# Reading a Nanobody Interface One Mutation at a Time

## The site and the starting design

A binder for this site faces two kinds of chemistry at once. One side is a helical surface that mixes greasy side chains with polar and acidic ones. The other is a loop that offers an exposed aromatic ring close to an acid. The binder must bury the greasy parts without leaving charges unanswered.

The target is a nuclear transport factor 2 family protein, and the binder is a nanobody. Residues are numbered straight along each chain, not by an antibody scheme.

Target sequence: MIDTQEGFHKYLHDFNSGNFYDFVPKYYAEDAIFEKTGYTIHGAQNLADHFSQVLSAVVKEEITLIHYIKKDNLVAVELQIELIAIKDGFYIKDRKKGEKEIFYDTGFYNIENNKIVHARVYRRFTDRDTIDLAKMYGKE

Starting nanobody: QVQLVESGGGLVQPGRSLRLSCAASGYFFQFNRFAWYRQAPGKQRELVASINPLGDTKYADSVKGRFTISRDNGKNTVYLQMNSLKPEDTAVYYCNVEALDYWGQGTQVTVSS

This is the structural model for those sequences.
């Protein structure tokens, strides 16, 4: 489970496999809340639909753990997200196939009964002058 | 699963208006780009209009100024307002979620005297 750093690496590995209808119930409570800039997703089924029908429909993401902190039932992480558009379409903005973008996310995960019950994700957009945190601090 | 149901087609005289609707089911509506396509007999399916989640629109040159695409996230519905209809607009009109390659069954629009 994600209450250890090794467990979070497995979480990211499973996420990166793209099998979201198996992934989400494995890690998230049925009534989990997922918050991100501009929207909130209520429930594991809606979250699996979102990853499958919104995110992976247009882009492929490779997520790297930069920092991991845990206190009690709270996990906080810093992530690098490298995304590549796998087709023309809309994800956050209109994209052409092959477009790449890097984000840095901070996430807070509350855990109850070995499941994520509440996730809050904050996104930092990058530009050409941004330091590559995965190269500097990430573990490969 | 994703389902798209078009409605609002029919037979109308030139110069009249029709409003097409595309009702969508599933958890994807507010996050995806939608498009209307049309296909006349013996012709290739062509893009008519598209709208992204930010409200940005694109139109085929043949319909600019006459057709308006819009969306209502509260009703999970995309609309195509078709004004000043011409015989050349006669076609089956299809709603499409571009990223998912999902298509409705289509609705017939016939413009004739």
């Amino acid at each position: 489970m994600i209450d250890t750093q090794e467990g979070f690496h497995k979480y990211l590995h499973d996420f990166n496999s793209g099998n979201f209808y198996d992934f989400v119930p494995k890690y998230y409570a049925e009534d989990a809340i997922f918050e991100k800039t501009g929207y909130t997703i209520h429930g594991a089924q809606n979250l699996a639909d979102h990853f499958s029908q919104v995110l992976s429909a247009v882009v492929k993401e490779e997520i790297t753990l930069i920092h991991y902190i845990k206190k009690d039932n709270l996990v906080a992480v810093e992530l690098q997200i490298e995304l590549i558009a796998i087709k023309d379409g809309f994800y956050i903005k209109d994209r052409k196939k092959g477009e790449k973008e890097i984000f840095y996310d901070t996430g807070f995960y509350n855990i109850e009964n070995n499941k994520i019950v509440h996730a809050r994700v904050y996104r930092r957009f990058t530009d050409r002058d941004t330091i590559d945190l995965a190269k500097m601090y990430g573990k490969e | 699963q994703v389902q798209l149901v078009e409605s609002g087609g029919g037979l109308v005289q030139p110069g009249r208006s029709l409003r097409l609707s595309c009702a969508a089911s599933g958890y994807f509506f507010q996050f995806n780009r939608f498009a209307w396509y049309r296909q006349a007999p013996g012709k290739q399916r062509e893009l008519v209009a598209s709208i992204n989640p930010l409200g940005d629109t694109k139109y085929a040159d043949s319909v600019k100024g006459r057709f308006t695409i819009s969306r209502d996230n509260g009703k999970n519905t995309v609309y195509l307002q078709m004004n000043s209809l011409k015989p050349e607009d006669t076609a089956v009109y299809y709603c499409n979620v571009e990223a998912l390659d999902y298509w409705g069954q289509g609705t017939q629009v016939t413009v004739s005297s």

In the starting model, the binder's CDR1 residues Tyr27 and Phe31 lie against the target's helices and neighboring strands, touching Ile41, Asn46 and His50, and Tyr39, His50 and Val54 respectively. Binder Arg33 forms a salt bridge with target Asp94. In CDR2, binder Asn52, Pro53 and Leu54 gather around target Phe90. In CDR3, binder Leu100 packs against target Gln53 and Ala57, while the backbone of binder Ala99 hydrogen-bonds to target Lys87.

Every structure and effect below is computed by a prediction model, not measured, and real binding may differ. Each trial is compared with the working design, which changes only when a trial is favored over it.

## CDR3 and the middle of CDR1

Trial 1 makes the mutation leucine 100 to tyrosine, in CDR3. The result is a much poorer predicted binder, and the working design stands. Leu100 packs on the target's Gln53 and Ala57; with tyrosine, the model no longer settles on a reliable placement. A likely reason is size: the larger, partly polar ring may not fit where leucine did.

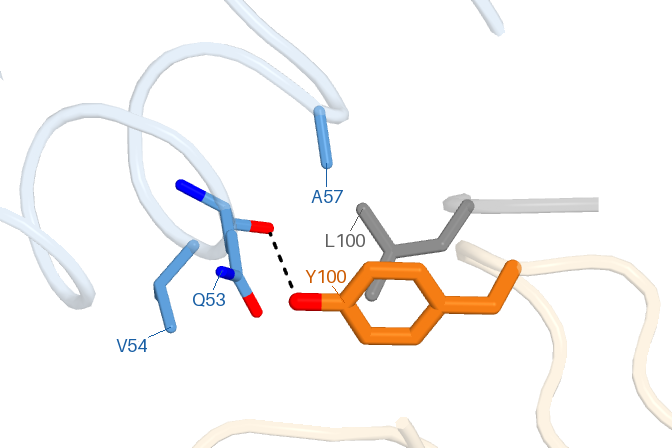
Leucine 100 to tyrosine, with the old side chain in gray, the new one in orange and target residues Gln53, Val54 and Ala57 in blue. Throughout, dashed lines are the polar contacts of just the one model drawn; the text goes by what most predictions agree on, which may be fewer bonds.

Trial 2 combines two CDR1 mutations, phenylalanine 31 to valine and arginine 33 to threonine. The pair is strongly disfavored by the calculation and is not kept. Phe31 packs on target Tyr39, His50 and Val54, and Arg33 pairs with target Asp94. Valine is smaller and threonine carries no charge, so both contacts probably suffer, but the trial cannot divide the blame.

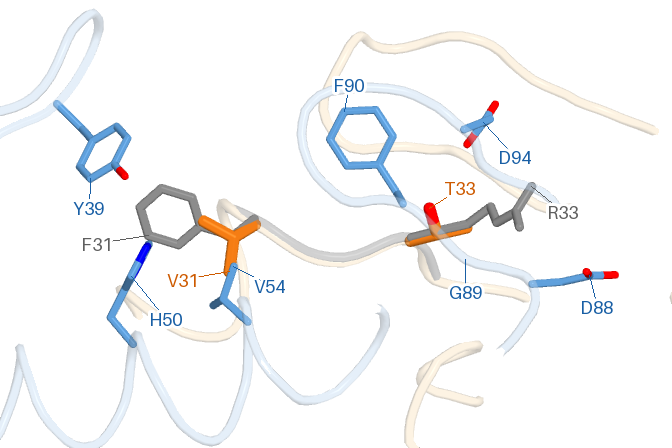
Phenylalanine 31 to valine and arginine 33 to threonine, laid onto the earlier design's pose, with target residues Tyr39, His50, Val54, Asp88, Gly89, Phe90 and Asp94.

## The loop around Phe90 and Asp94

Trial 3 tests asparagine 52 to aspartate, in CDR2. It is predicted to destabilize the complex severely, so Asn52 stays. Asn52 packs on the target's Phe90 and Asp94 and hydrogen-bonds to Asp94. Aspartate is similar in size but negatively charged, and repulsion from the target's acid is the probable cost. No dependable new pose is available to check this.

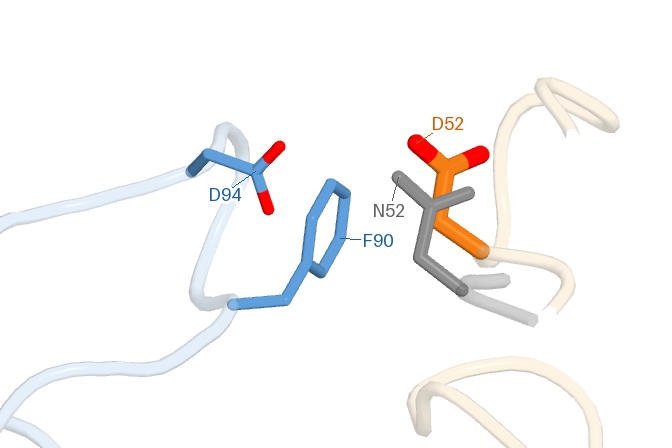
Asparagine 52 to aspartate, with target residues Phe90 and Asp94.

Trial 4 joins proline 53 to tyrosine, in CDR2, with alanine 99 to aspartate, in CDR3. Predicted binding is far weaker, and neither mutation is carried forward. Pro53 packs on target Phe90, and Ala99 uses its backbone to hydrogen-bond to target Lys87. An acid near a lysine might look attractive, yet the modelled complex loses its definition. Since the two changes come together, neither can be singled out.

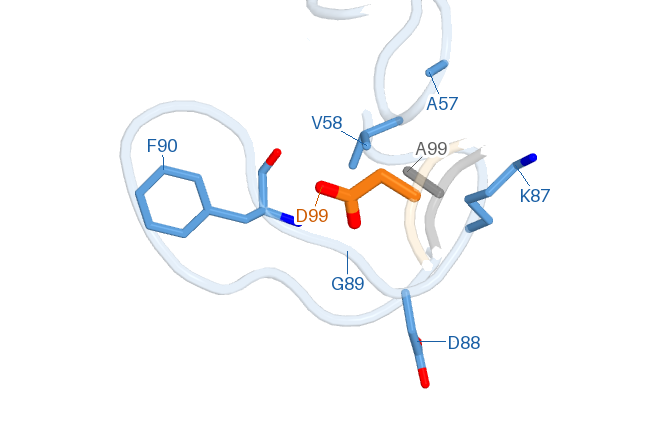
Alanine 99 to aspartate, laid onto the earlier design's pose, with target residues Ala57, Val58, Lys87, Asp88, Gly89 and Phe90.

Trial 5 swaps one basic residue for another in CDR1: arginine 33 to lysine. Predicted binding is essentially unchanged, and the working design keeps arginine. Lysine retains the salt bridge with target Asp94 and also packs on target Phe90. The preserved positive charge plausibly explains the tie.

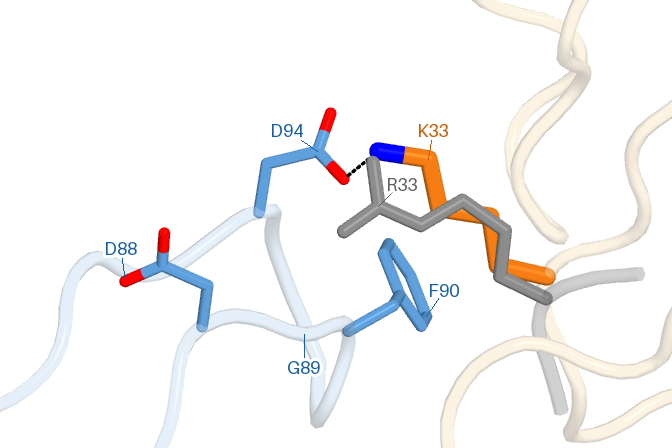
Arginine 33 to lysine, with target residues Asp88, Gly89, Phe90 and Asp94.

## The outer contacts of the three loops

Trial 6 changes tyrosine 27 to valine, at the start of CDR1. This is a poorer predicted binder, and Tyr27 remains. Tyrosine packs on target Ile41, Asn46 and His50, whereas valine only grazes target Gln53. The whole pose also shifts: binder Phe28 gains packing on target Asp49, His50 and Val54, while binder Leu100 loses Ala57. With so much moving, the contacts do not isolate a cause.

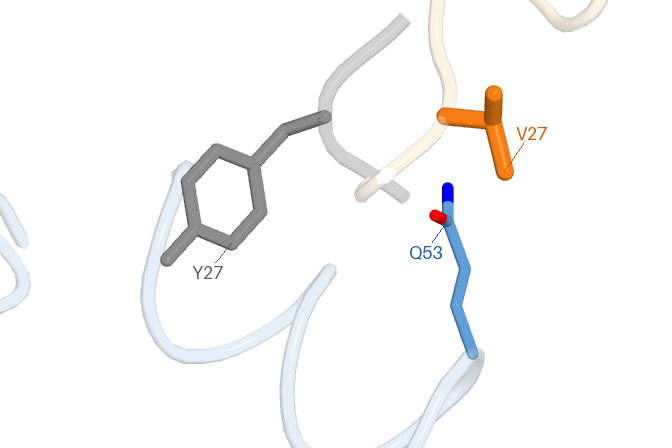
Tyrosine 27 to valine, with the old binder laid onto the new pose and target residue Gln53 drawn.

Trial 7 takes leucine 54 to serine, in CDR2. The complex is predicted to be less stable, so leucine is retained. Leu54 packs on the target's Phe90; the serine version has no trustworthy placement there. Serine is smaller and more polar, and probably offers the aromatic ring too little greasy surface.

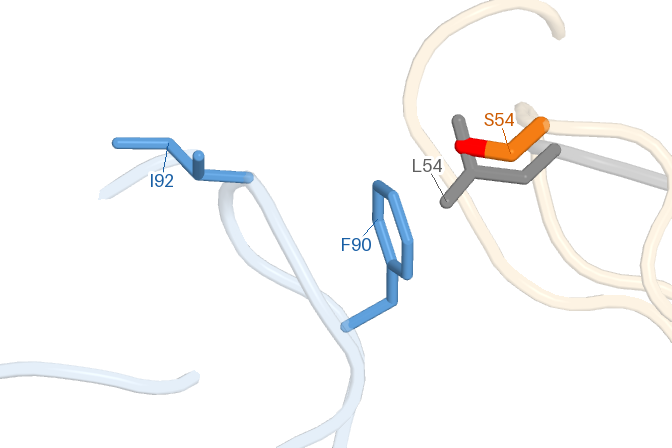
Leucine 54 to serine, with target residues Phe90 and Ile92.

Trial 8 returns to CDR3 with leucine 100 to isoleucine. The calculation sees no real difference, and the working design is left alone. Isoleucine still packs on target Gln53 but loses Ala57. Elsewhere, the side chain of binder Tyr27 gains hydrogen bonds to the backbone of target Asn46 and His50, and gives up its packing on Ile41. Isoleucine matches leucine in size and greasiness, which may be why the exchange is tolerated.

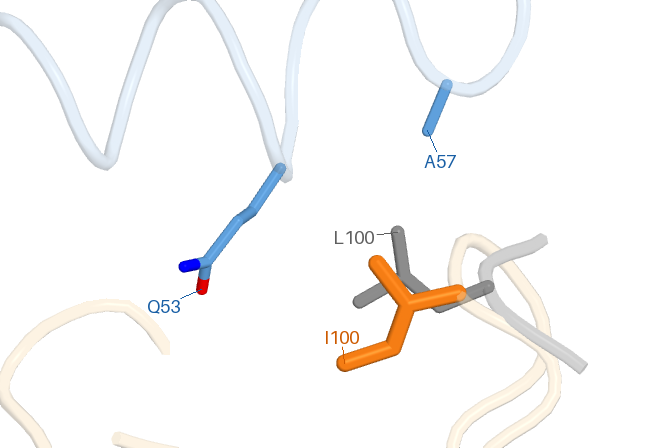
Leucine 100 to isoleucine, with target residues Gln53 and Ala57.

## The central CDR1 side chains

Trial 9 replaces phenylalanine 31 with methionine. The variant is disfavored by the calculation, and phenylalanine stays. The original ring packs on target Tyr39, His50 and Val54; methionine's placement is uncertain. Methionine is greasy too, so greasiness alone seems insufficient here, and the missing aromatic ring is a reasonable suspect.

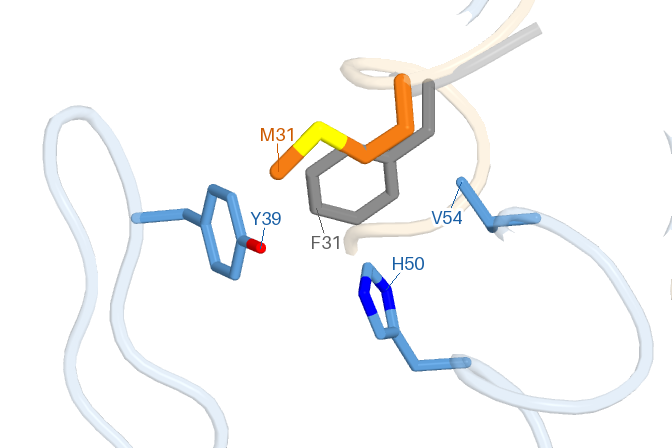
Phenylalanine 31 to methionine, with target residues Tyr39, His50 and Val54.

Trial 10 mutates arginine 33 to isoleucine. Predicted binding is much weaker, and the mutation is dropped. Isoleucine has no charge with which to replace the salt bridge to target Asp94. That loss is the likeliest explanation, especially as lysine, which keeps the charge, holds its own in Trial 5.

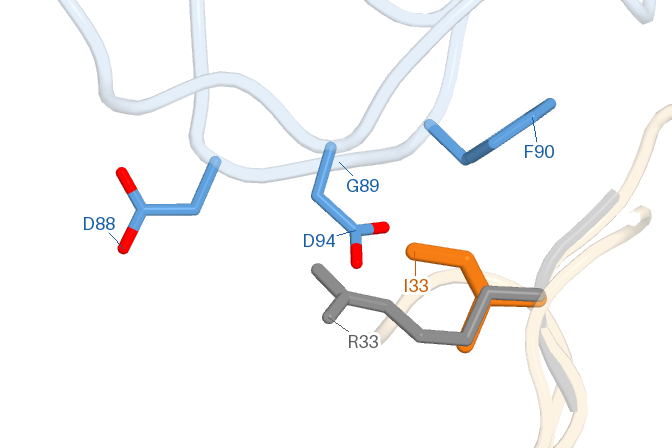
Arginine 33 to isoleucine, laid onto the earlier design's pose, with target residues Asp88, Gly89, Phe90 and Asp94.

Trial 11 pairs phenylalanine 31 to tyrosine with alanine 99 to phenylalanine, in CDR3. The double mutant is a far poorer predicted binder, and the working design does not change. Tyrosine keeps a ring but adds a polar hydroxyl where Phe31 meets target Tyr39, His50 and Val54. At position 99, a bulky ring replaces a small side chain beside the backbone hydrogen bond to target Lys87. Either could be harmful; the trial does not say which.

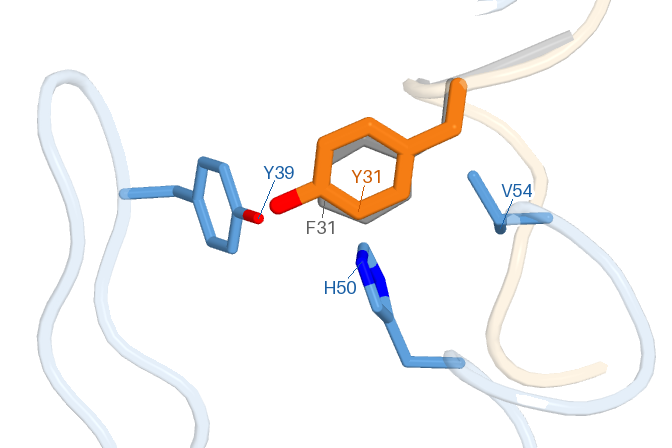
Phenylalanine 31 to tyrosine, laid onto the earlier design's pose, with target residues Tyr39, His50 and Val54.

## Around the start of CDR1

Trial 12 combines tyrosine 27 to phenylalanine with leucine 54 to alanine, in CDR2. Together they are predicted to destabilize the complex strongly, and both are set aside. Phenylalanine keeps the ring that faces target Ile41, Asn46 and His50 but lacks the hydroxyl. Alanine shortens the side chain that packs on target Phe90. That shortening may matter, as serine also does poorly at 54, but the shares remain unknown.

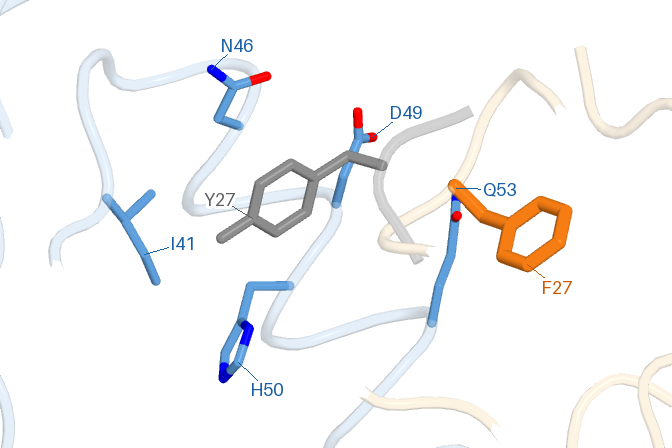
Tyrosine 27 to phenylalanine, laid onto the earlier design's pose, with target residues Ile41, Asn46, Asp49, His50 and Gln53.

Trial 13 changes asparagine 32 to leucine, in CDR1. It is favored by the calculation, and leucine 32 enters the working design. Residue 32 itself touches target Gln53 and Val54 only lightly, before and after. The visible gain is next door, where binder Phe28 now packs on target Asp49 and Val54. Replacing a polar side chain with a greasy one may help indirectly, but the direct contacts do not explain it.

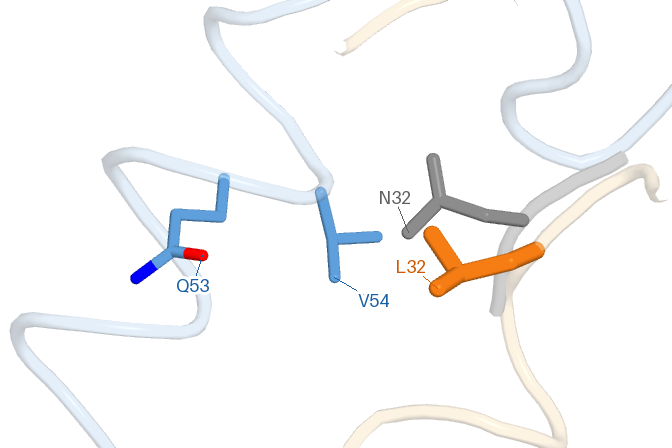
Asparagine 32 to leucine, with target residues Gln53 and Val54.

Trial 14 couples phenylalanine 28 to proline, in CDR1, with proline 53 to glycine, in CDR2. Predicted binding becomes far weaker, and the design with leucine 32 continues unaltered. Phe28 packs on target Asp49, Gln53 and Val54, and Pro53 on target Phe90. Both mutations remove greasy surface, a plausible cost, though the individual contributions are hidden.

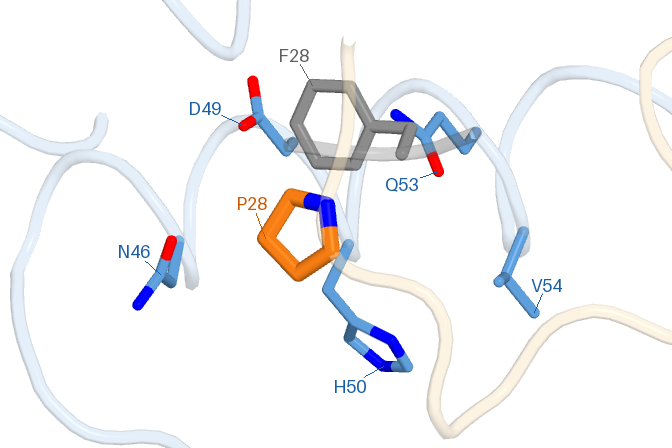
Phenylalanine 28 to proline, with target residues Asn46, Asp49, His50, Gln53 and Val54.

## CDR1 against the helix, and CDR3 nearby

Trial 15 puts a charge at the start of CDR1: tyrosine 27 to aspartate. The outcome is a near tie, and tyrosine is kept for now. Tyr27 packs on target Ile41 and Asn46, while aspartate makes only slight contact with Asn46. Losing this packing costs little in the prediction, so the tyrosine ring does not appear essential.

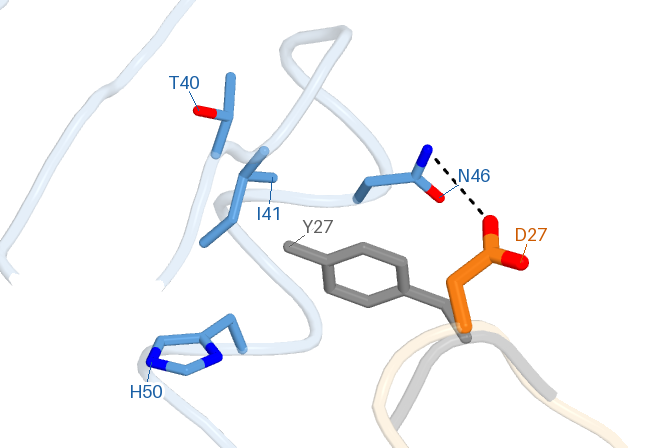
Tyrosine 27 to aspartate, with target residues Thr40, Ile41, Asn46 and His50.

Trial 16 mutates phenylalanine 28 to isoleucine. This is a better predicted binder, and isoleucine 28 joins leucine 32 in the working design. Both side chains pack on the same target residues, Asp49, Gln53 and Val54. The contact list therefore gives no reason for the gain; a smaller greasy side chain may simply fit better.

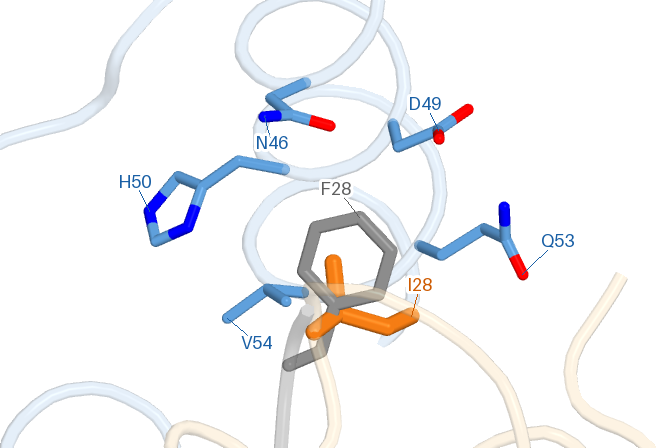
Phenylalanine 28 to isoleucine, with target residues Asn46, Asp49, His50, Gln53 and Val54.

Trial 17 brings back tyrosine 27 to aspartate, now with tyrosine 102 to alanine, in CDR3. The pair is predicted to stabilize the complex, and both mutations are adopted. Tyr27 gives up a side-chain hydrogen bond to the backbone of target Thr40 and its packing on Ile41. Aspartate packs on target Asn46 and Asp49, with its charge uncomfortably near that second acid. Tyr102 had only brushed target Gln53, and alanine makes no lasting contact. These contacts do not account for the gain, nor can it be assigned to either mutation.

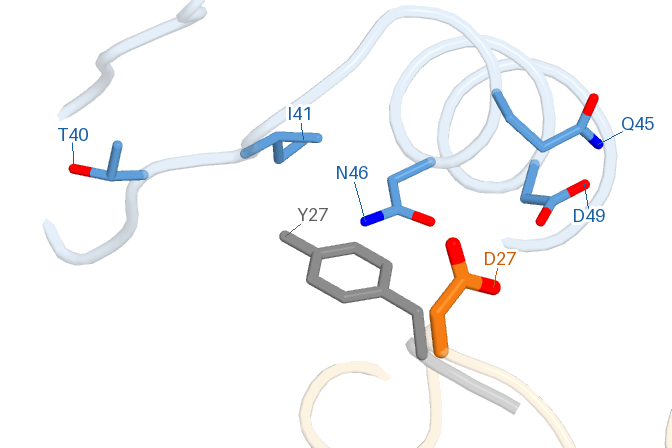
Tyrosine 27 to aspartate, with target residues Thr40, Ile41, Gln45, Asn46 and Asp49.

## CDR1 and CDR2 at the acidic loop

Trial 18 combines arginine 33 to threonine with proline 53 to glycine. The double mutant is a much poorer predicted binder, and it is not adopted. Arg33 loses its salt bridge with target Asp94 and its packing on Gly89; threonine and glycine each make only faint contact with target Phe90. Binder Ile28 gains packing on target His50, evidently without compensating. The lost charge is a likely contributor, but the loss of proline may matter too.

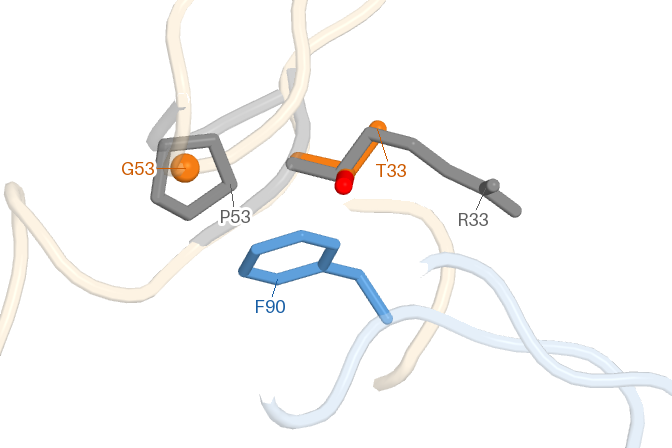
Arginine 33 to threonine and proline 53 to glycine, with the old binder laid onto the new pose and target residue Phe90 drawn.

The best design overall is therefore the one adopted in Trial 17, carrying aspartate 27, isoleucine 28, leucine 32 and alanine 102. It is a far better predicted binder than the starting nanobody.

Final nanobody: QVQLVESGGGLVQPGRSLRLSCAASGDIFQFLRFAWYRQAPGKQRELVASINPLGDTKYADSVKGRFTISRDNGKNTVYLQMNSLKPEDTAVYYCNVEALDAWGQGTQVTVSS

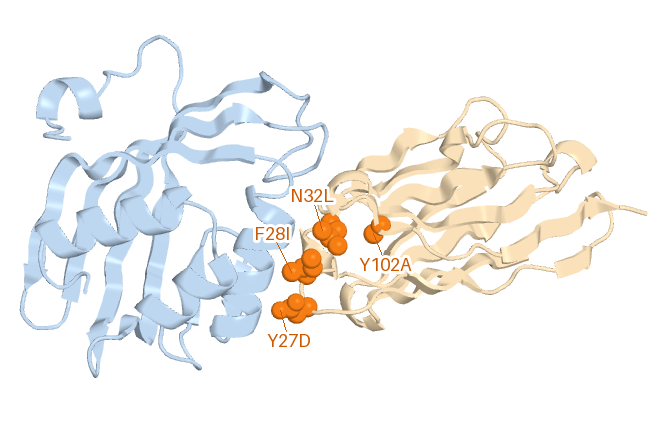
The whole final complex, with the target in pale blue, the binder in pale orange and the side chains that differ from the start as orange spheres.

## What this target wants from a binder

The predictions favor a positive charge at binder position 33, facing target Asp94. Arginine and lysine perform alike, isoleucine fails alone, and threonine fails in both of its combinations. Nearby, asparagine suits position 52, and adding a negative charge there is to be avoided.

Around target Phe90, leucine is the best choice tested at position 54. Proline 53 is worth keeping, although its replacements were only tried alongside other mutations. The same caution applies to alanine 99, whose backbone meets target Lys87.

Against the helices, phenylalanine is preferred at position 31; methionine is poorer, while valine and tyrosine were tested only in pairs. Position 28 favors isoleucine over phenylalanine, and position 100 accepts leucine or isoleucine but not tyrosine. Leucine helps at position 32 despite its slight contact. Position 27 tolerates aspartate, but valine is poorer there, so it is not indifferent to every change. Whether aspartate 27 or alanine 102 brings the last gain remains open.